The target was the FBD domain of the putative F-box/FBD/LRR-repeat protein At3g49040 from Arabidopsis thaliana.

Target sequence: ILESLTSAKRLSIHLSPLEWWNLLTFMLEASPKLQILKLTDLNMSSTKGNQIGQKWIQPKCVPECLLFHLETFVWTGYEWQRRDEKEVARYILRNTTSLKKATFST

Starting antibody Fv, with heavy and light chains each numbered sequentially: VH: EVQLVQSGAEVKKPGSSVKVSCKASGGTFSNYIISWVRQAPGQGLEWMGAINLSSGTTNYAQKFQGRVTITADESTSTAYMELSSLRSEDTAVYYCARGYDDDDEFQYWGQGTLVTVSS VL: NFMLTQPHSVSESPGKTVTISCTRSSGKIKFHFAQWYQQRPGSAPTTVIYELAPMLSGVPDRFSGSIDSSSNSASLTISGLKTEDEADYYCQSYDESLGVSIFGGGTKLTVL

Computed backbone of the complex, before any changes:
């Protein structure tokens, strides 16, 4: 049973490239007390060649969880060659004030 | 695939200059950063400077300011590093490197050029 | 104008996990990231971590990158250590305000 997003302290998101930027932005804005964010990219090799995906659109206001609460950020399946993934990772890292650890892996 | 091929080894006398070339092949040359790094025998990597190929702007490590000049020729896809007023401690392997896109420096490395400074 | 400090050497047995640290003396590591390079004897360096993640091509997934904001450090972790991982490892970071790159002093990894 998932907790309400407004009280969630831990969040794990498994995303496809087509929709995850909107979902990620929504989840960050809806989870103001978030302390642990784990992203897992379902990077199936067959999905890279023909994507019709959204570009990252930076939130107009920095989500409260990034400003005040996020302590741990883990990204599995991160692909540095994708410009938008690089931009999202930089945005999260640069806008966190309480971050203790970030880990990136393929 | 991008390959960086550097000029051959050189032996120089103290007080002279050396100019090492770095030719890129297998891709476009513009809109990248080309950087130069040296490694003295048994020592670590030491950044010397870089050129941004889109703007022509150069940045140099303070240690080399005034002695190093980095240039590029887009028509031949070749970057150059010239180090003047050579001393024996400038004996090193000199590497060029290129970024993957316009905001990084070290994704592709040349094979290295040994420069020996001796009398 | 910052320094990156690495341990001079580390060693560990095959199959184990090793972590190589890289501590930034000023400015926050999370704003500038750290890259990691492997250099085998007689060879040019190769990039194993760009920013915080392994390079896709040619880098085993047992390589990972992380940062620790409290110690202002980056780390390279190699799990499932193999003898072929024996090499020198360098961290590198940027100072965007000065337009310069700085390398750490390097760490010799011995696999025993």
């Amino acid at each position: 049973i998932l907790e309400s997003l407004t009280s969630a302290k831990r969040l794990s998101i498994h995303l496809s490239p087509l929709e995850w930027w909107n979902l990620l932005t929504f989840m960050l804005e809806a989870s103001p007390k978030l302390q642990i964010l784990k992203l897992t990219d379902l990077n199936m090799s067959s999905t890279k060649g023909n994507q019709i995906g959204q570009k990252w659109i930076q939130p107009k206001c920095v989500p409260e969880c990034l400003l005040f609460h996020l302590e741990t950020f883990v990204w599995t399946g991160y692909e540095w060659q994708r410009r938008d993934e690089k931009e999202v990772a930089r945005y999260i890292l640069r806008n966190t004030t309480s971050l203790k650890k970030a880990t990136f892996s393929t | 695939e991008v390959q960086l091929v550097q000029s051959g080894a050189e032996v120089k006398k103290p007080g002279s200059s050396v100019k090492v070339s770095c030719k890129a092949s297998g891709g476009t040359f513009s809109n990248y950063i080309i950087s130069w790094v040296r490694q003295a025998p048994g020592q670590g990597l030491e950044w010397m400077g870089a050129i941004n190929l889109s703007s022509g702007t150069t940045n140099y490590a303070q240690k080399f300011q005034g002695r190093v000049t980095i240039t590029a020729d887009e028509s031949t896809s070749t970057a150059y590093m010239e180090l003047s007023s050579l001393r024996s401690e400038d004996t090193a392997v000199y590497y060029c490197a290129r970024g993957y896109d316009d905001d990084d420096e070290f994704q592709y490395w040349g094979q290295g050029t040994l420069v020996t400074v001796s009398s | 104008n910052f320094m990156l400090t690495q341990p001079h050497s580390v060693s560990e047995s095959p199959g184990k996990t090793v972590t190589i640290s890289c501590t930034r003396s000023s400015g926050k590591i999370k704003f500038h990231f750290a890259q990691w390079y492997q250099q085998r004897p007689g060879s040019a360096p190769t990039t194993v971590i760009y920013e915080l993640a392994p390079m896709l091509s040619g880098v085993p997934d047992r390589f990972s990158g992380s940062i620790d904001s409290s110690s202002n450090s980056a780390s390279l972790t190699i799990s499932g250590l193999k003898t072929e991982d024996e090499a020198d490892y360098y961290c590198q970071s940027y100072d965007e305000s000065l337009g310069v790159s700085i390398f750490g002093g390097g760490t010799k990894l011995t696999v025993l």

No experiment stands behind the structures or binding outcomes described here; all are computed predictions.

The first round assessed light M55→R, and the variant was predicted to bind less strongly than the starting design. The methionine, in CDR-L2, had rested against target W80, whereas the arginine variant could not be placed reliably on the target. A charged group was probably a poor substitute for a nonpolar one beside the indole ring, and methionine stayed.

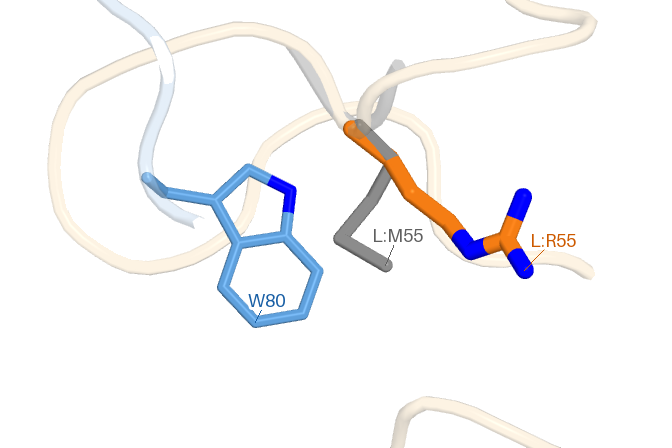
Light M55→R beside target W80, with the old side chain in gray, the new one in orange and the target in blue. These views use one predicted model apiece and draw its polar contacts as dashes; some don't hold up in repeat predictions, and the text doesn't count them.

Light L52→F, also in CDR-L2, made little difference to predicted binding. Leucine had touched target F104, and the larger phenylalanine reached target L93 as well. This hydrophobic patch apparently had room for a ring, but the added contact brought no clear benefit, so the starting design remained the best so far.

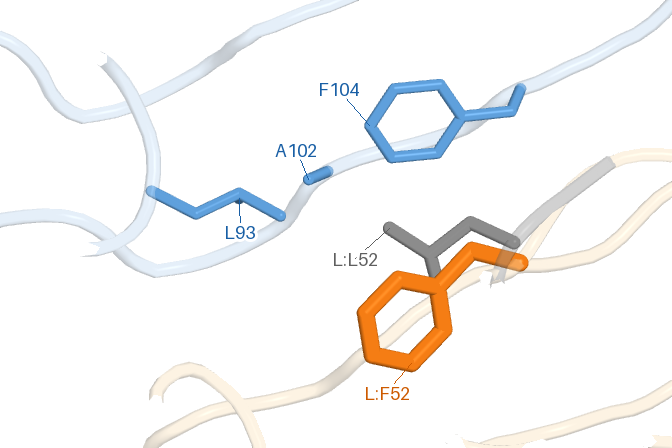
Light L52→F with target L93, A102 and F104.

The third round combined heavy Y100→H, light H32→E and light L52→F, giving a variant expected to associate more readily with the target. In CDR-H3, heavy H100 kept the tyrosine's contact with target W80 and formed a hydrogen bond to target Q81. Light F52 nestled among target Y78, A89, R90, L93 and F104, while light position 32 made no lasting contact before or after. Light F31 gained a backbone hydrogen bond to target R94, although heavy D101 and D102 lost their salt bridges to target R83. No single swap could be credited, and all three were carried forward.

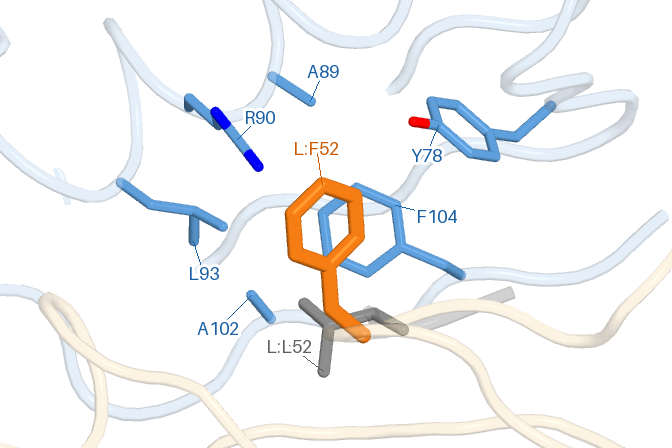
Light L52→F among target Y78, A89, R90, L93, A102 and F104.

For heavy H100→L with light Y50→D and P54→K, binding was expected to fall steeply. The histidine had engaged target W80 and Q81, the framework tyrosine had grazed target K86 and R90, and the proline had lain against target S105 and T106. No dependable arrangement of the new complex emerged. Losing a hydrogen bond, adding charges or loosening the loop might each have contributed, and the set was discarded.

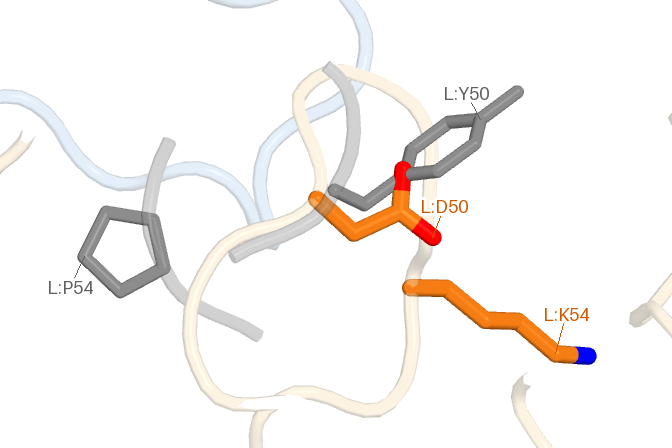
Light P54→K and Y50→D, with the old binder laid onto the new pose and no target residue near enough to draw.

Heavy D101→W, light E51→W and light F52→I were assessed next, and the variant was predicted to bind far less strongly than the best design so far. The aspartate had only brushed the target, but light E51 had formed a salt bridge with target R90, and light F52 had covered the patch around target L93 and F104. The variant's position was too uncertain to show which loss mattered.

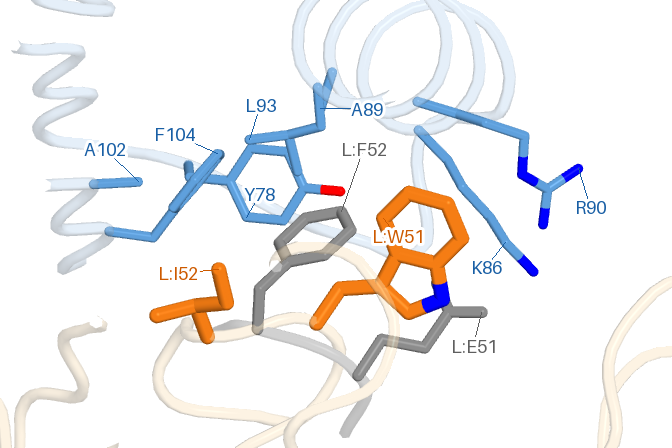
Light F52→I and E51→W with target Y78, K86, R90, L93 and F104 among the surrounding residues.

Together, heavy D103→Q, light Y50→W and light F52→W made predicted binding much worse. Neutral glutamine could not preserve the salt bridges from heavy D103 to target K86 and R90, and the tryptophans added bulk near the same helix. Lost charge pairing and crowding were both plausible causes, but there was no trustworthy structure to distinguish them.

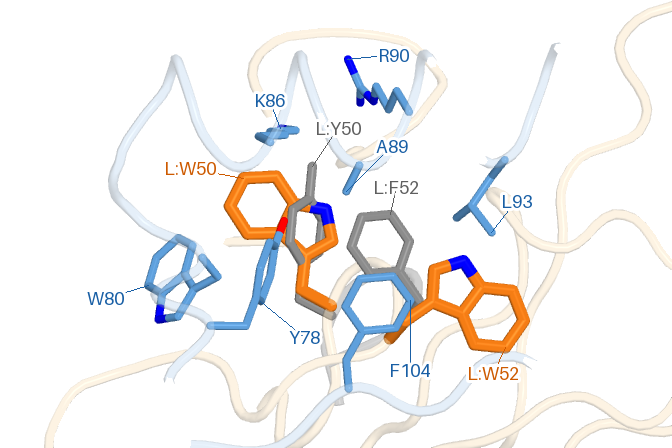
Light F52→W and Y50→W with target Y78, W80, K86, A89, R90, L93 and F104.

For light F33→Y in CDR-L1, binding was expected to rise. Phenylalanine had lain against target R90, L93 and R94, and tyrosine stayed against R90 and L93. Its hydroxyl may have suited the polar surroundings of the arginine while the ring preserved the packing, though no new hydrogen bond appeared to explain the gain. The swap was kept.

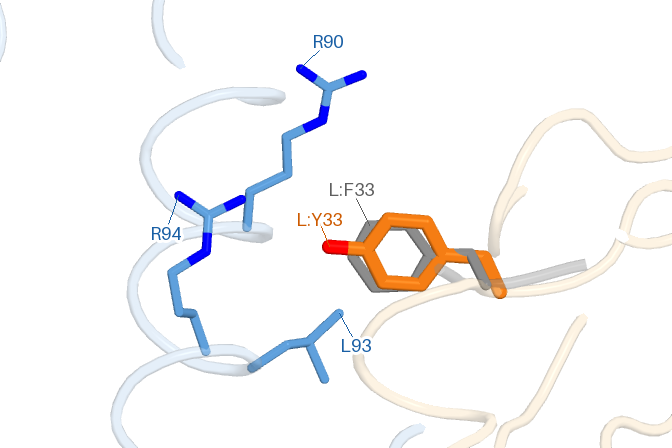
Light F33→Y beside target R90, L93 and R94.

The eighth round assessed the framework swap light Y50→Q, and the variant was predicted to bind more strongly than the best design so far. Both side chains touched target W80, so the differences lay elsewhere. Light E51 now packed against target W80, light K30 formed a hydrogen bond to the backbone of target L93, and light I67 also reached that leucine. Meanwhile, light Y33 let go of target L93, and light F52 of target Y78 and A89. The slimmer glutamine may have allowed its neighbours to settle more favorably, and it too was carried forward.

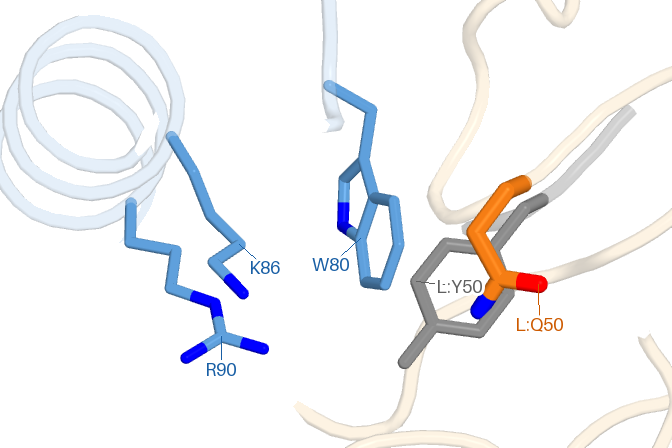
Light Y50→Q near target W80, K86 and R90.

Light Y33→D made modelled binding much worse and left the antibody without a well-defined position. The tyrosine had leaned on target R90, for which an acid might seem a natural partner. Aspartate, however, is short and lacks a broad face, which suggested that this site needed a ring along the arginine more than an opposite charge.

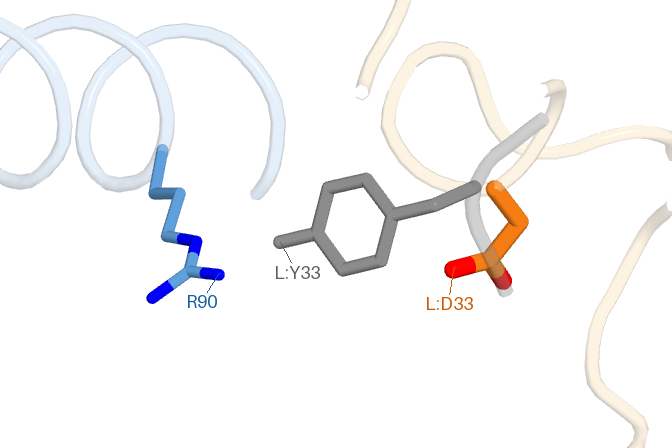
Light Y33→D beside target R90.

With light K30→R, Y33→F and M55→R, the antibody was expected to associate far less readily than the best design so far. Light R30 retained the lysine's hydrogen bonds to target L93 and T96, and light F33 touched target K86 as well as R90. Light R55 traded the methionine's contact with target Q81 for W80 and R82, bringing like charges close together. New salt bridges formed elsewhere, but the one between light E51 and target R90 vanished. That loss and the repulsion could both have been costly.

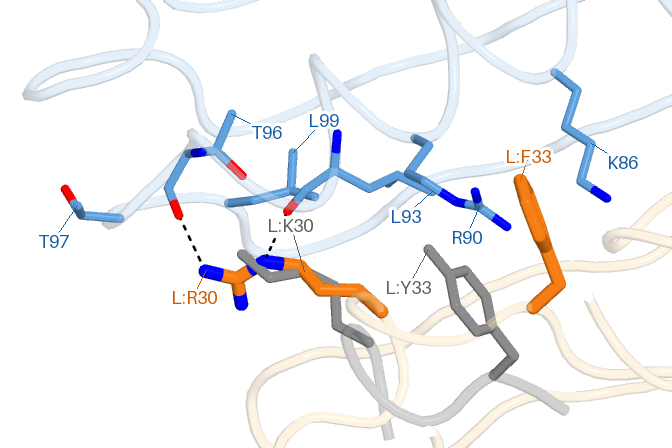
Light K30→R and Y33→F with target K86, R90, L93, T96, T97 and L99.

For light Y33→F alone, binding was expected to drop sharply. The ring still met target R90 and also reached K86, but light E51 switched its salt bridge from target R90 to K86 and left target W80. Heavy D103 lost its pairing with target R90 too. The tyrosine hydroxyl therefore seemed to help organize the charges around that arginine, consistent with the seventh round.

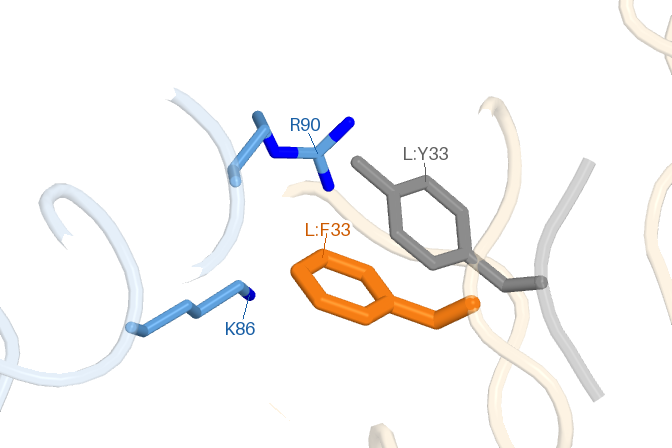
Light Y33→F beside target K86 and R90.

The twelfth round assessed light K30→R, Q50→Y and A53→S, a variant predicted to bind far less strongly than the best design so far. The lysine had bonded to target L93 and T96, the glutamine had touched target W80, and the alanine had sat against target Y78 and F104. No credible complex was obtained, so this round could not apportion the damage.

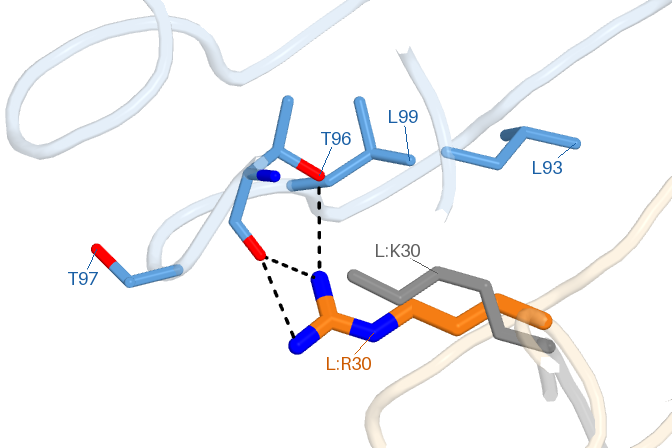
Light K30→R with target L93, T96, T97 and L99.

On its own, light A53→S made predicted binding much worse, and the binding geometry was again unresolved. The alanine's methyl group, in CDR-L2, had fitted against the rings of target Y78 and F104. Burying a hydroxyl there without a partner would probably be expensive. This small swap could have been enough to account for the previous round's result.

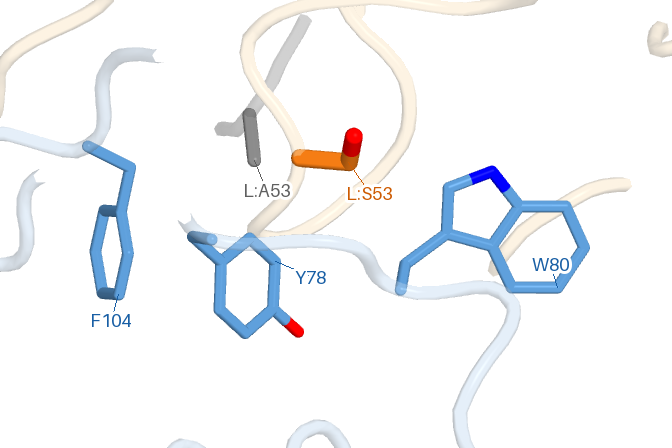
Light A53→S near target Y78, W80 and F104.

A variant carrying heavy H100→D with light K30→R and P54→V was expected to associate much less readily. By then the histidine only skimmed target Q81, while the lysine bonded to target L93 and T96 and the proline rested on target S105 and T106. Valine lacks proline's backbone constraint and might have loosened CDR-L2, but without a reliable placement the cause remained open.

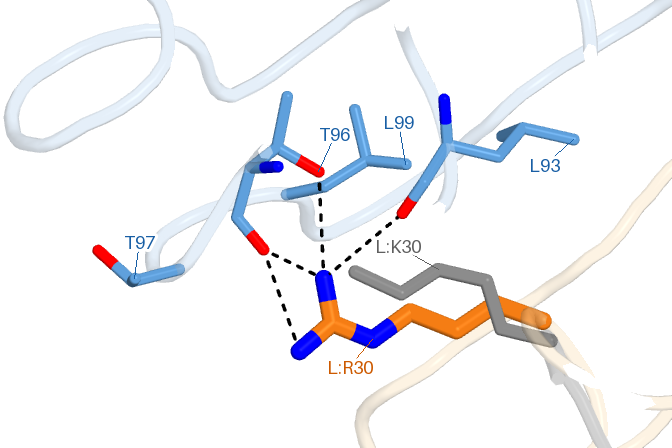
Light K30→R, one of this round's swaps, near target L93, T96, T97 and L99.

For light K30→R by itself, binding was expected to fall far below that of the best design so far. In CDR-L1, arginine reproduced the lysine's hydrogen bonds to the backbone of target L93 and T96 and to the T96 side chain, so local contacts did not explain the loss. Farther away, heavy D102 replaced heavy D103 as the partner of target K86 and R90, and light Q50 left target W80. The larger cation may have nudged the whole interface out of alignment.

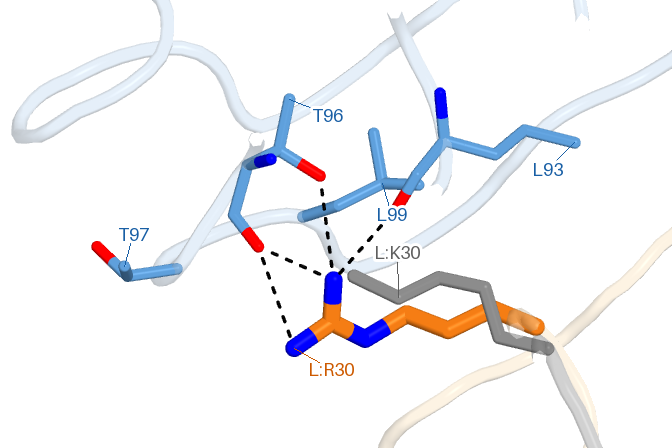
Light K30→R as a single swap beside target L93, T96, T97 and L99.

When light E51→W was assessed alone, the variant was predicted to bind far less strongly. Glutamate had paired with target R90 while packing against and hydrogen bonding to target W80. Tryptophan instead lay on target L93 and F104 and made a backbone hydrogen bond to target Y78. The antibody shifted, and light K30 lost its hydrogen bonds. The new hydrophobic contacts apparently could not replace the polar ones that had held it in place.

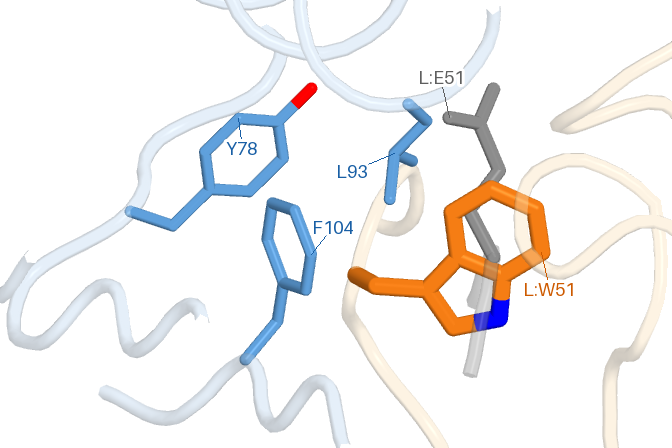
Light E51→W with target Y78, L93 and F104, the old binder laid onto the new pose.

Light Q50→F made modelled binding worse. Phenylalanine still touched target W80, and light Y33 and F52 regained target L93 and Y78, respectively. However, light E51 stopped packing against target W80, and light K30 lost its bonds to the target's L93 backbone and T96 side chain. This partly reversed the eighth round's rearrangement, suggesting that a ring at light position 50 hindered those contacts.

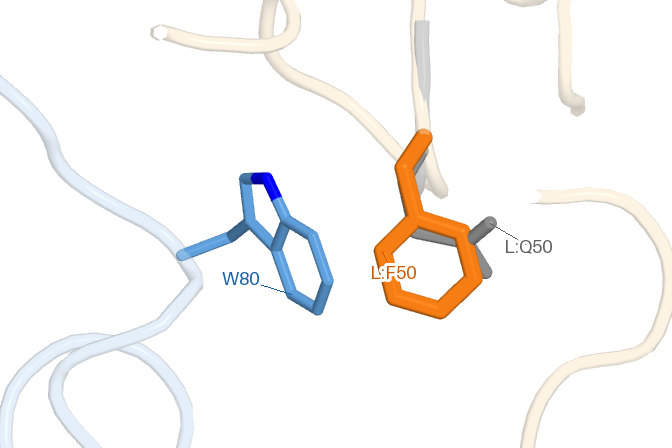
Light Q50→F beside target W80.

The best design overall came from the eighth round and carried heavy Y100→H with light H32→E, F33→Y, Y50→Q and L52→F. It was predicted to bind far better than the starting antibody, with moderate confidence in the modelled interface.

Final design: VH: EVQLVQSGAEVKKPGSSVKVSCKASGGTFSNYIISWVRQAPGQGLEWMGAINLSSGTTNYAQKFQGRVTITADESTSTAYMELSSLRSEDTAVYYCARGHDDDDEFQYWGQGTLVTVSS VL: NFMLTQPHSVSESPGKTVTISCTRSSGKIKFEYAQWYQQRPGSAPTTVIQEFAPMLSGVPDRFSGSIDSSSNSASLTISGLKTEDEADYYCQSYDESLGVSIFGGGTKLTVL

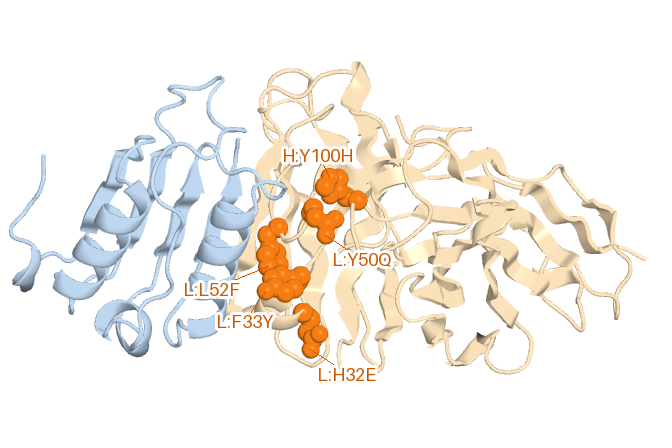
The whole final complex, with the target in pale blue, the binder in pale orange and the side chains that differ from the start as orange spheres.

The predictions favored an interface carried mainly by the light chain. Its framework residues G65, I67 and S69 paired backbone to backbone with target F104, A102 and K100, an arrangement present from the start and never directly tested. Beside it, the target's Y78, L93 and F104 suited nonpolar partners: a small alanine at light 53 and a larger side chain at light 52, where phenylalanine alone did about as well as leucine. Light P54 covered target S105 and T106.

Around the target's basic helix, the predictions favored glutamate at light 51, tyrosine at light 33 against target R90, and lysine at light 30 for the backbone of target L93 and T96. Heavy D103 supplied an acid for target K86 and R90, although its contribution was never isolated. Near target W80 and Q81, they preferred glutamine to tyrosine or phenylalanine at light 50, and methionine to arginine at light 55. The swaps most clearly to avoid were arginine at light 30, aspartate or phenylalanine at light 33, tryptophan at light 51 and serine at light 53. Several looked conservative, yet each sharply weakened predicted binding on its own.